The target was TsaB from Campylobacterales: MRSVDVVVVALSTPLLVGIYEEKQLIESIESSEQSSALLPKLFEELLQRYTIDSITYANGPGSFMAIKISYLFLATLEIVKGIQLFGAWAFAFNDASPIKAMGKLYFHPTPNGVVMAPLGSQQPKPFALPLSWESIAKRSDALPNYILPAV

The starting binder was a nanobody, numbered here sequentially along its chain: QVQLQESGGGLVQAGGSLRLSCAASGRTSSIKSFGWFRQAPGKEREFVATIRWSDGRTYYTDSVKGRFTISRDNAKNTVYLQMNSLKPDDTAVYYCAATDHAFSGDGFQLLMDYWGQGTQVTVSS

Folding the sequences together gives this model.
């Protein structure tokens, strides 16, 4: 059975899922459905087609509910199936552009983490799946990263 | 709700051609992908082809590449499967399916929201 790595970006609508074979994107799904409904159906079919070596998911910053819902499902897969789960910064998927937080505030990347501030000159970009799996900086600490305080 | 109606199935000799049609009715504006699946006797249903509605990009299972063509008519909300160079192994019930997910690659049958009743295609040698 062919081996793949899977990437899940469930920070906002649309949800993105990418399937990577030999570290290159071969398939993707874009959906307006919530991850709690989509991911179980999708992974049931993926596990029939592929050996999944790892899952990387965007663990934040972003929508706290979206991150929590995707994490709970994916962490269950890690426990039940023994599939390695990695976290990745949300900014890896939108060219390090601002991410909507609350009100008029956005998450902005900094060398020390994330700050919440109004939009400056840089506009938000939609999330996208990179073509190369290796271009994604991955962390073995896959816990949700909802909000980082400014220091 | 969306309803799908297949037509164009039948009996054909090996090497022949058939064109399947799938007419969509109801609230079709949310549909982002259509697909064809097939189920041969004693086998599980398998992906054949998908078309992404926004840009018309198409994807095929390997066994039909170069022989089958999925296409669309936006004005009629209709999807077609042109099947050429038919082989006995293509004998199956062919199902049209539709979904509000956009695929780049194979269709995922568990993500399909709407299914037709199926049309029988039988290829004799």
């Amino acid at each position: 059975m062919r081996s793949v790595d899977v990437v899940v970006v469930a920070l906002s609508t649309p949800l993105l899922v990418g399937i990577y074979e030999e570290k290159q994107l071969i398939e993707s799904i874009e959906s307006s459905e919530q991850s709690s409904a989509l991911l179980p159906k999708l992974f049931e079919e993926l596990l029939q087609r592929y050996t999944i070596d790892s899952i990387t998911y965007a663990n934040g910053p972003g929508s706290f509910m979206a991150i929590k819902i995707s994490y709970l499902f994916l962490a269950t897969l890690e426990i039940v199936k023994g599939i390695q789960l990695f976290g990745a910064w949300a900014f890896a998927f939108n060219d390090a552009s601002p991410i909507k937080a609350m009100g008029k505030l956005y998450f902005h990347p900094t060398p020390n983490g994330v700050v919440m501030a109004p939009l400056g000159s840089q506009q938000p970009k939609p999330f996208a799946l990179p073509l190369s799996w290796e271009s994604i900086a991955k962390r073995s600490d896959a816990l949700p990263n909802y909000i980082l305080p400014a220091v | 709700q969306v309803q799908l109606q297949e037509s164009g199935g039948g009996l054909v000799q090996a090497g022949g051609s058939l064109r399947l049609s799938c007419a969509a009715s109801g609230r079709t504006s949310s549909i982002k992908s259509f697909g064809w699946f097939r189920q041969a006797p004693g086998k599980e249903r398998e992906f054949v082809a998908t078309i992404r509605w926004s840009d018309g990009r198409t994807y095929y299972t390997d066994s039909v590449k170069g022989r089958f063509t999925i296409s669309r008519d936006n004005a009629k909300n209709t999807v077609y499967l042109q099947m050429n160079s038919l082989k006995p192994d293509d004998t199956a019930v062919y199902y049209c399916a539709a979904t509000d997910h956009a695929f780049s690659g194979d269709g995922f049958q568990l993500l399909m929201d709407y299914w037709g009743q199926g049309t029988q295609v039988t290829v004799s040698s």

All structures and binding outcomes described here were predicted by computation, and none was measured.

## Step 1: Positions 103, 108, 110 and 111

Together, the swaps F103Q, F108I, L110D and L111Y in the binder's CDR3 loop were predicted to be highly unfavorable for binding. In the starting design, F103 rested on target strand residue I29, while F108 lay between I29 and target helix residues L42, E45, L46 and R49. Binder L110 touched target E44, and L111 met target L38, K41 and L42.

The variant could not be placed reliably on the target, perhaps because so much hydrophobic packing was disturbed at once. The starting design remained the parent, meaning the best design so far.

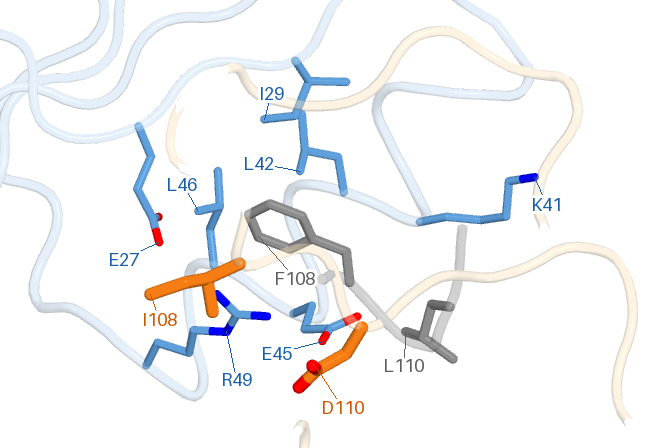
F108I and L110D laid onto the parent's pose, with old side chains gray, new ones orange, and target residues including I29, L42 and E45 blue. In every panel, a dashed line is a polar contact in that particular model; the text goes by what most predictions agree on, which may be fewer bonds.

## Step 2: Position 102

Following A102I, the binder was predicted to bind about as strongly as before. Binder A102 made a backbone-to-backbone hydrogen bond with target E30, a pairing that most side chains allow. Isoleucine kept the bond and added packing against E30 without clear benefit, so the swap was not kept.

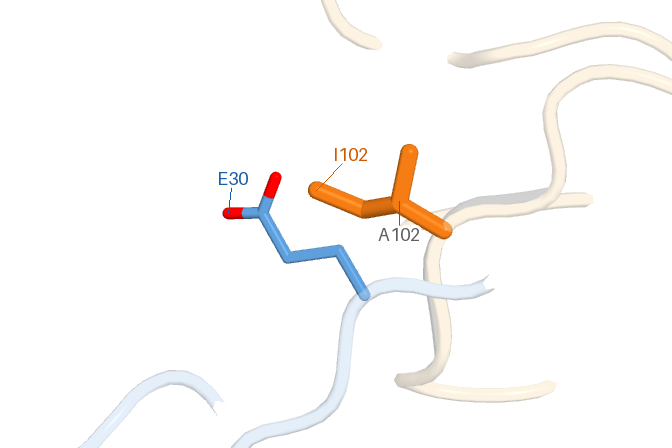
A102I beside target E30.

## Step 3: Positions 103, 104, 107 and 110

Carrying F103S, S104Y, G107V and L110I, the binder was expected to attach far less firmly. In the parent, binder S104 paired with the backbone of target S28, and the G107 backbone hydrogen-bonded to target R49. No dependable complex emerged for the variant. Removing the F103 ring from target I29 or crowding the loop could have been responsible, but the effects could not be separated. The parent stood.

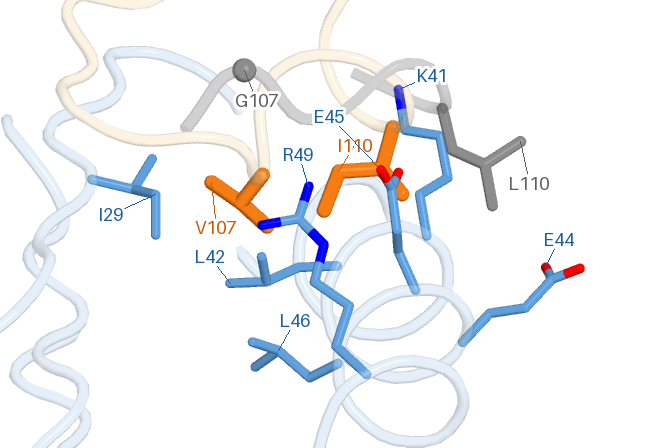
G107V and L110I laid onto the parent's pose, near target E44, E45 and R49.

## Step 4: Position 106

D106R was predicted to be favorable for binding. Binder D106 had formed a salt bridge with target R49 and a backbone hydrogen bond to target E27, but it also held its negative charge close to that glutamate. Arginine gave up both bonds and packed against R49, despite their like charges. Elsewhere, binder F108 gained packing on target E27, and L110 on target E45.

Relief of the repulsion with E27, along with the added packing, may have outweighed the lost salt bridge. This variant became the parent.

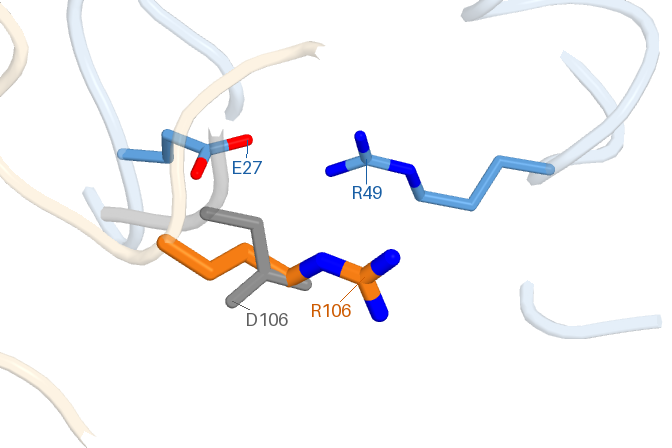
D106R with target E27 and R49.

## Step 5: Position 106 again

Following R106E, the binder was modelled as binding more weakly. Glutamate restored the salt bridge to target R49 and the backbone bond to target E27. It also brought negative charge back beside E27, and binder F108 lost its contact there. Both acids had now fared worse than arginine, suggesting that a salt bridge must be weighed against the other charges around it. R106 stayed.

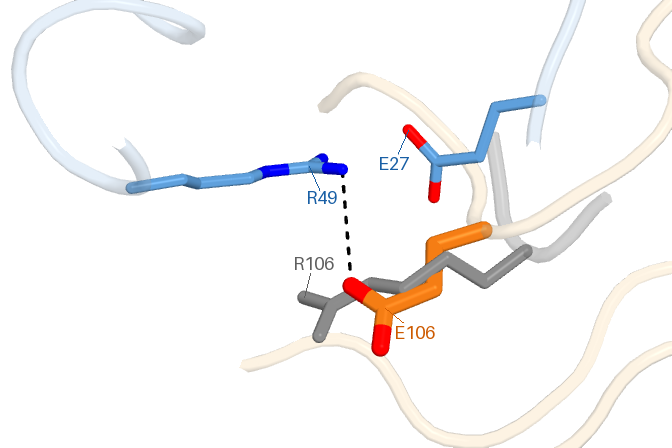
R106E with target E27 and R49.

## Step 6: Position 107

Carrying G107E, the binder was expected to attach much less firmly. The backbone of binder G107 had hydrogen-bonded to target E27 and R49, whereas the variant had no trustworthy binding arrangement. A long, acidic side chain may have been repelled by E27 or fitted poorly in this part of the loop. The swap was dropped.

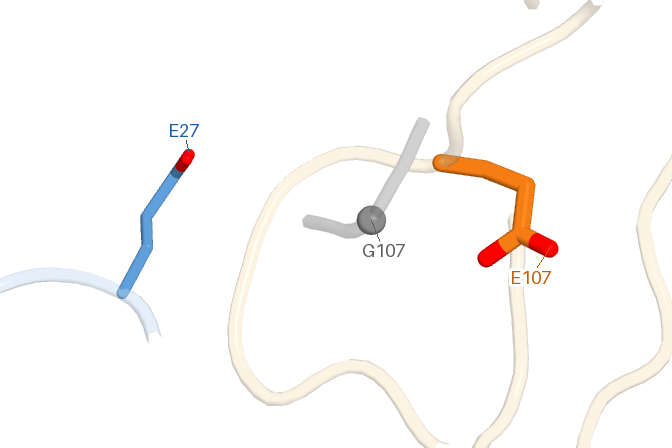
G107E near target E27.

## Step 7: Positions 101, 102, 104 and 108

The combination of H101I, A102K, S104L and F108L was computed to be strongly unfavorable for binding. Binder H101 had hydrogen-bonded to target S31 and E33, which an isoleucine side chain cannot do. Leucine at 108 also offered less surface than phenylalanine for spanning the target's strand and helix. Either loss might have mattered, but the variant's placement was too uncertain to tell. The parent was retained.

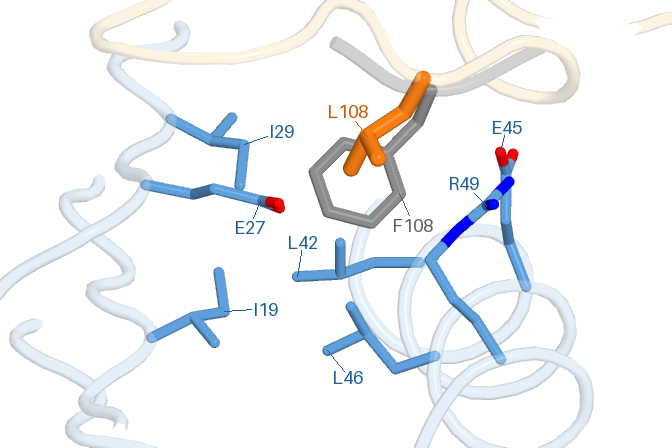
F108L among target I19, I29, L42 and L46.

## Step 8: Positions 102, 104, 107 and 110

Following A102I, S104R, G107P and L110S, the binder was predicted to bind more strongly. Along the target's strand, binder I102 and R104 kept their backbone pairing with E30 and S28, while their larger side chains added packing on E30 and on L25 and S28, respectively. Binder P107 held the backbone bond to target R49 but not the one to E27, and F108 also lost its E27 contact.

At the helix, binder S110 kept the backbone bond to target E45 and traded leucine's packing for hydrogen bonds to E45 and the backbone of target K41. A small hydroxyl plausibly suited this polar surface, and proline may have stiffened the loop, but no single swap could be credited. All four passed into the new parent.

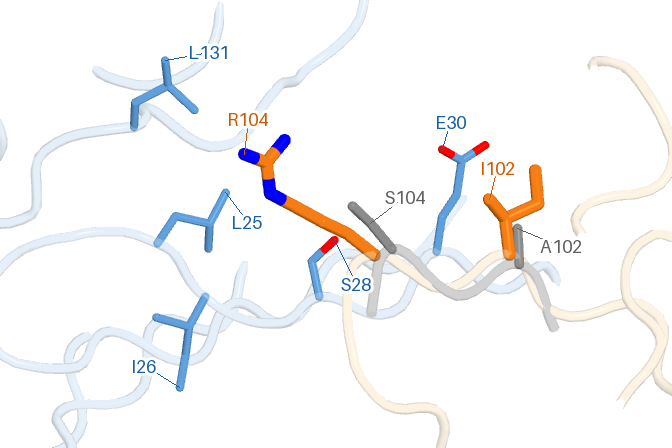
S104R and A102I with target L25, S28 and E30.

## Step 9: Positions 101, 102, 107 and 108

Carrying H101I, I102N, P107Y and F108E, the binder was expected to hold the target far less firmly. In the parent, binder H101 hydrogen-bonded to target S31, and F108 lay against hydrophobic target residues I19, I29, L42 and L46. Burying a charge in such surroundings is usually costly, which made F108E a plausible cause. With several swaps and no reliable complex, that remained an inference. None was kept.

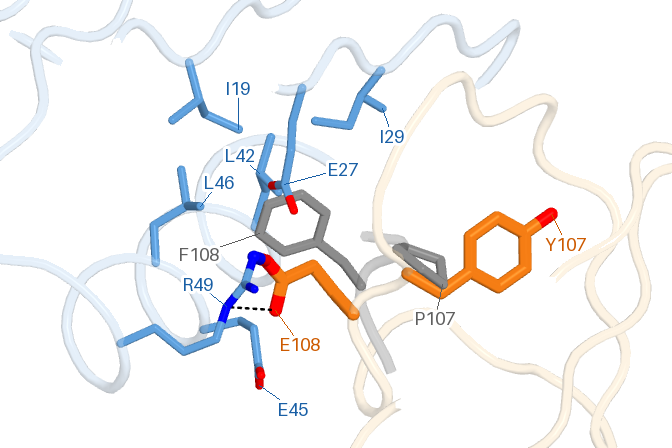
F108E and P107Y with target I29, L42, L46 and R49.

## Step 10: Positions 102, 104, 110 and 111

Together, I102P, R104L, S110D and L111P were predicted to be very unfavorable for binding. The variant's contacts could not be established. Proline lacks a backbone amide hydrogen, so at binder position 102 it may have disrupted pairing with target E30. The swaps also put an acid where binder S110 had bonded to target E45, and removed the leucine that touched target I29, L38 and K41. The parent was unchanged.

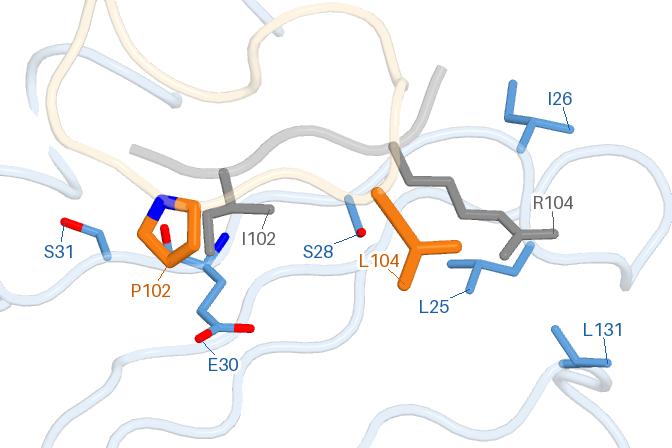
R104L and I102P laid onto the parent's pose, beside target L25, S28 and E30.

## Step 11: Positions 102, 103, 108 and 110

Following I102L, F103Y, F108S and S110A, the binder was computed to bind much more weakly. Binder L102 and Y103 preserved the contacts with target E30 and I29. At 108, however, the ring's broad packing gave way to a serine hydrogen bond with target E45. Binder A110 packed on E45 and kept its backbone bond, but lacked the hydroxyl's bonds.

Binder R104 also lost packing on target S28, and P107 its bond to target R49, although L111 gained contact with target L42. Emptying the space filled by F108 seemed the likeliest cause, though it was not tested alone. The parent stood.

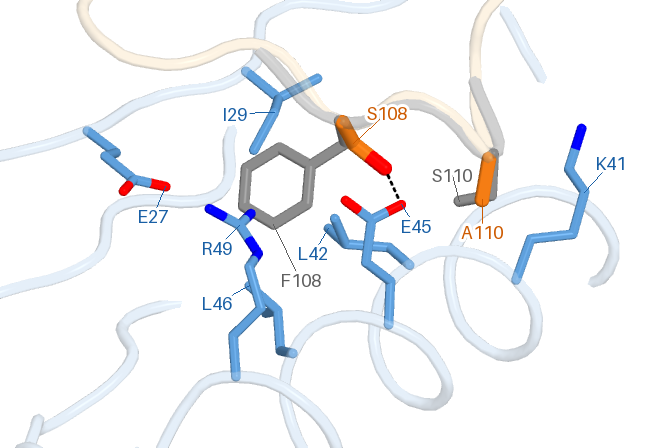
F108S and S110A with target I29, K41, L42 and E45.

## Step 12: Position 109

Carrying Q109I, the binder was expected to attach with about equal firmness. Binder Q109 bonded to target E45 through its backbone, and isoleucine kept that bond while adding packing on E45. The side chain appeared to matter little, and the parent kept glutamine.

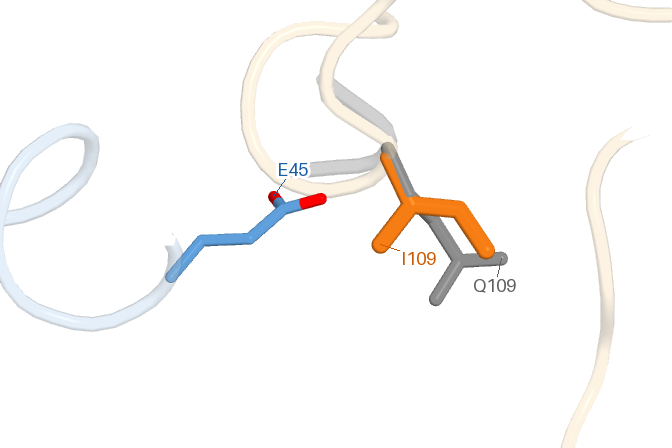
Q109I beside target E45.

## Step 13: Position 102

I102V was predicted to be roughly neutral for binding. The shorter valine lost packing against target E30 but preserved the backbone pairing. As in step 2, that packing seemed to contribute little. Binder I102 was retained.

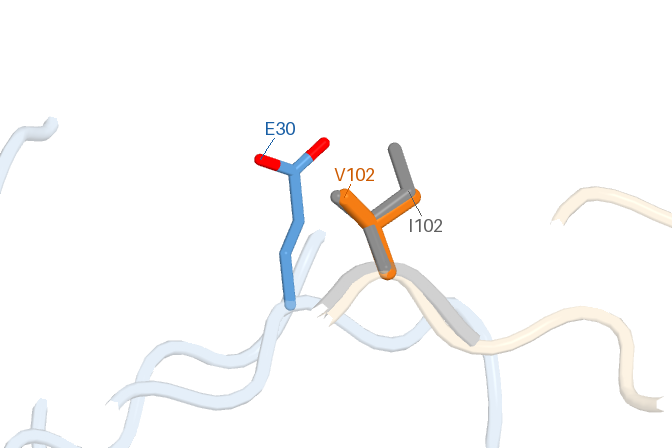
I102V beside target E30.

## Step 14: Position 108

Following F108Y, the binder was modelled as binding about as strongly as the parent. Tyrosine kept the ring against target I29, L42, E45, L46 and R49. It lost contact with target I19 but gained packing and a hydrogen bond with target E27. The shared aromatic ring probably supplied most of what this site needed. F108 stayed in the parent.

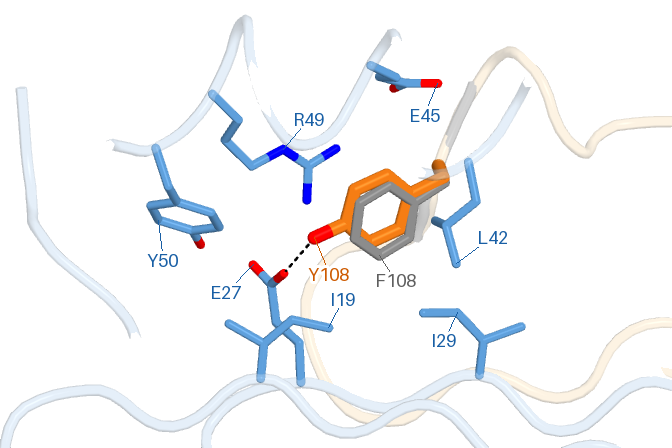
F108Y among target I19, E27, I29 and L42.

## Step 15: Positions 102, 105, 106 and 108

Carrying I102M, G105K, R106K and F108L, the binder was predicted to attach far less firmly. Binder G105 had only grazed target I26 and E27, while R106 lay against target E27 and R49. The variant found no convincing placement. Loss of the ring at 108 again accompanied a large decline, although the other swaps could also have contributed. All were discarded.

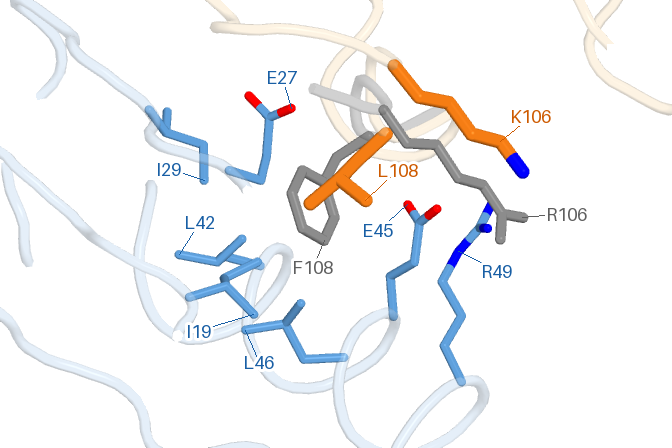
F108L and R106K with target E27, I29, L46 and R49.

## Step 16: Position 106

R106W was computed to be strongly unfavorable for binding. Binder R106 had offered a flexible, positively charged side chain alongside target E27 and R49. Tryptophan's rigid, uncharged ring may have suited that polar spot poorly, though no reliable structure was available to show it. Simply avoiding an acid was apparently not enough, and arginine stayed.

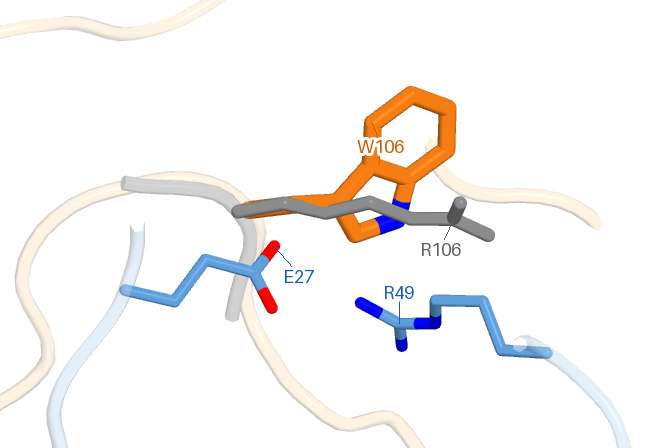
R106W with target E27 and R49.

## Step 17: Position 111

Following L111E, the binder was expected to bind far more weakly. Binder L111 had nestled against target I29, L38 and K41, and the variant could not be positioned with any certainty. Although glutamate could in principle pair with K41, placing a charge against I29 and L38 probably cost more. The parent kept leucine.

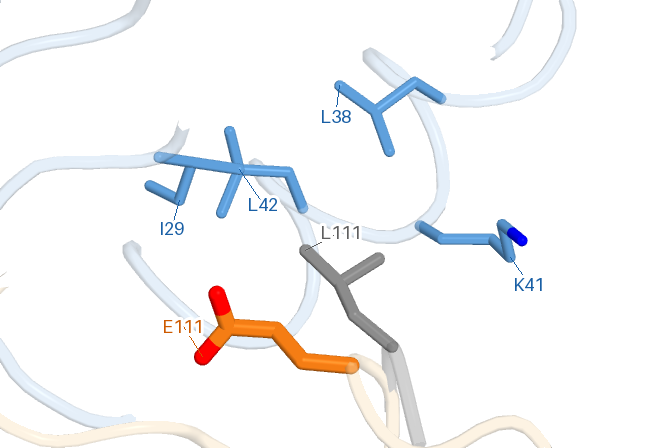
L111E laid onto the parent's pose, near target I29, L38, K41 and L42.

## The resulting design and the target's preferences

The best design came from step 8. It carried A102I, S104R, D106R, G107P and L110S, and was predicted to bind far better than the start, with a confidently modelled interface.

Its sequence was: QVQLQESGGGLVQAGGSLRLSCAASGRTSSIKSFGWFRQAPGKEREFVATIRWSDGRTYYTDSVKGRFTISRDNAKNTVYLQMNSLKPDDTAVYYCAATDHIFRGRPFQSLMDYWGQGTQVTVSS

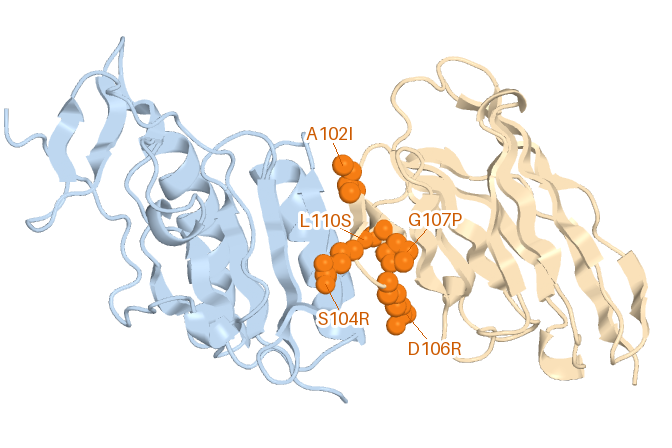
The whole final complex, with the target pale blue, the binder pale orange, and side chains that differ from the start as orange spheres.

The predictions favored a CDR3 that paired its backbone with the target's strand and set hydrophobic side chains between that strand and the helix. Binder position 108 appeared to need an aromatic ring, either phenylalanine or tyrosine, and 111 did far better with leucine than with an acid. Binder F103 covered target I29 and H101 bonded to target S31, though neither was tested alone.

Binder positions 102 and 104 supplied the backbone pairing with target E30 and S28. Alanine, valine and isoleucine all served at 102, just as glutamine and isoleucine did at 109. Arginine was preferred at 106, beside target E27, while R104, P107 and a small, hydrogen-bonding S110 were supported only as part of a group.

The predictions argued against acids at binder positions 106, 107 and 111, and against tryptophan at 106. Less directly, from combined swaps, they also discouraged proline at 102 and giving up the ring at 108.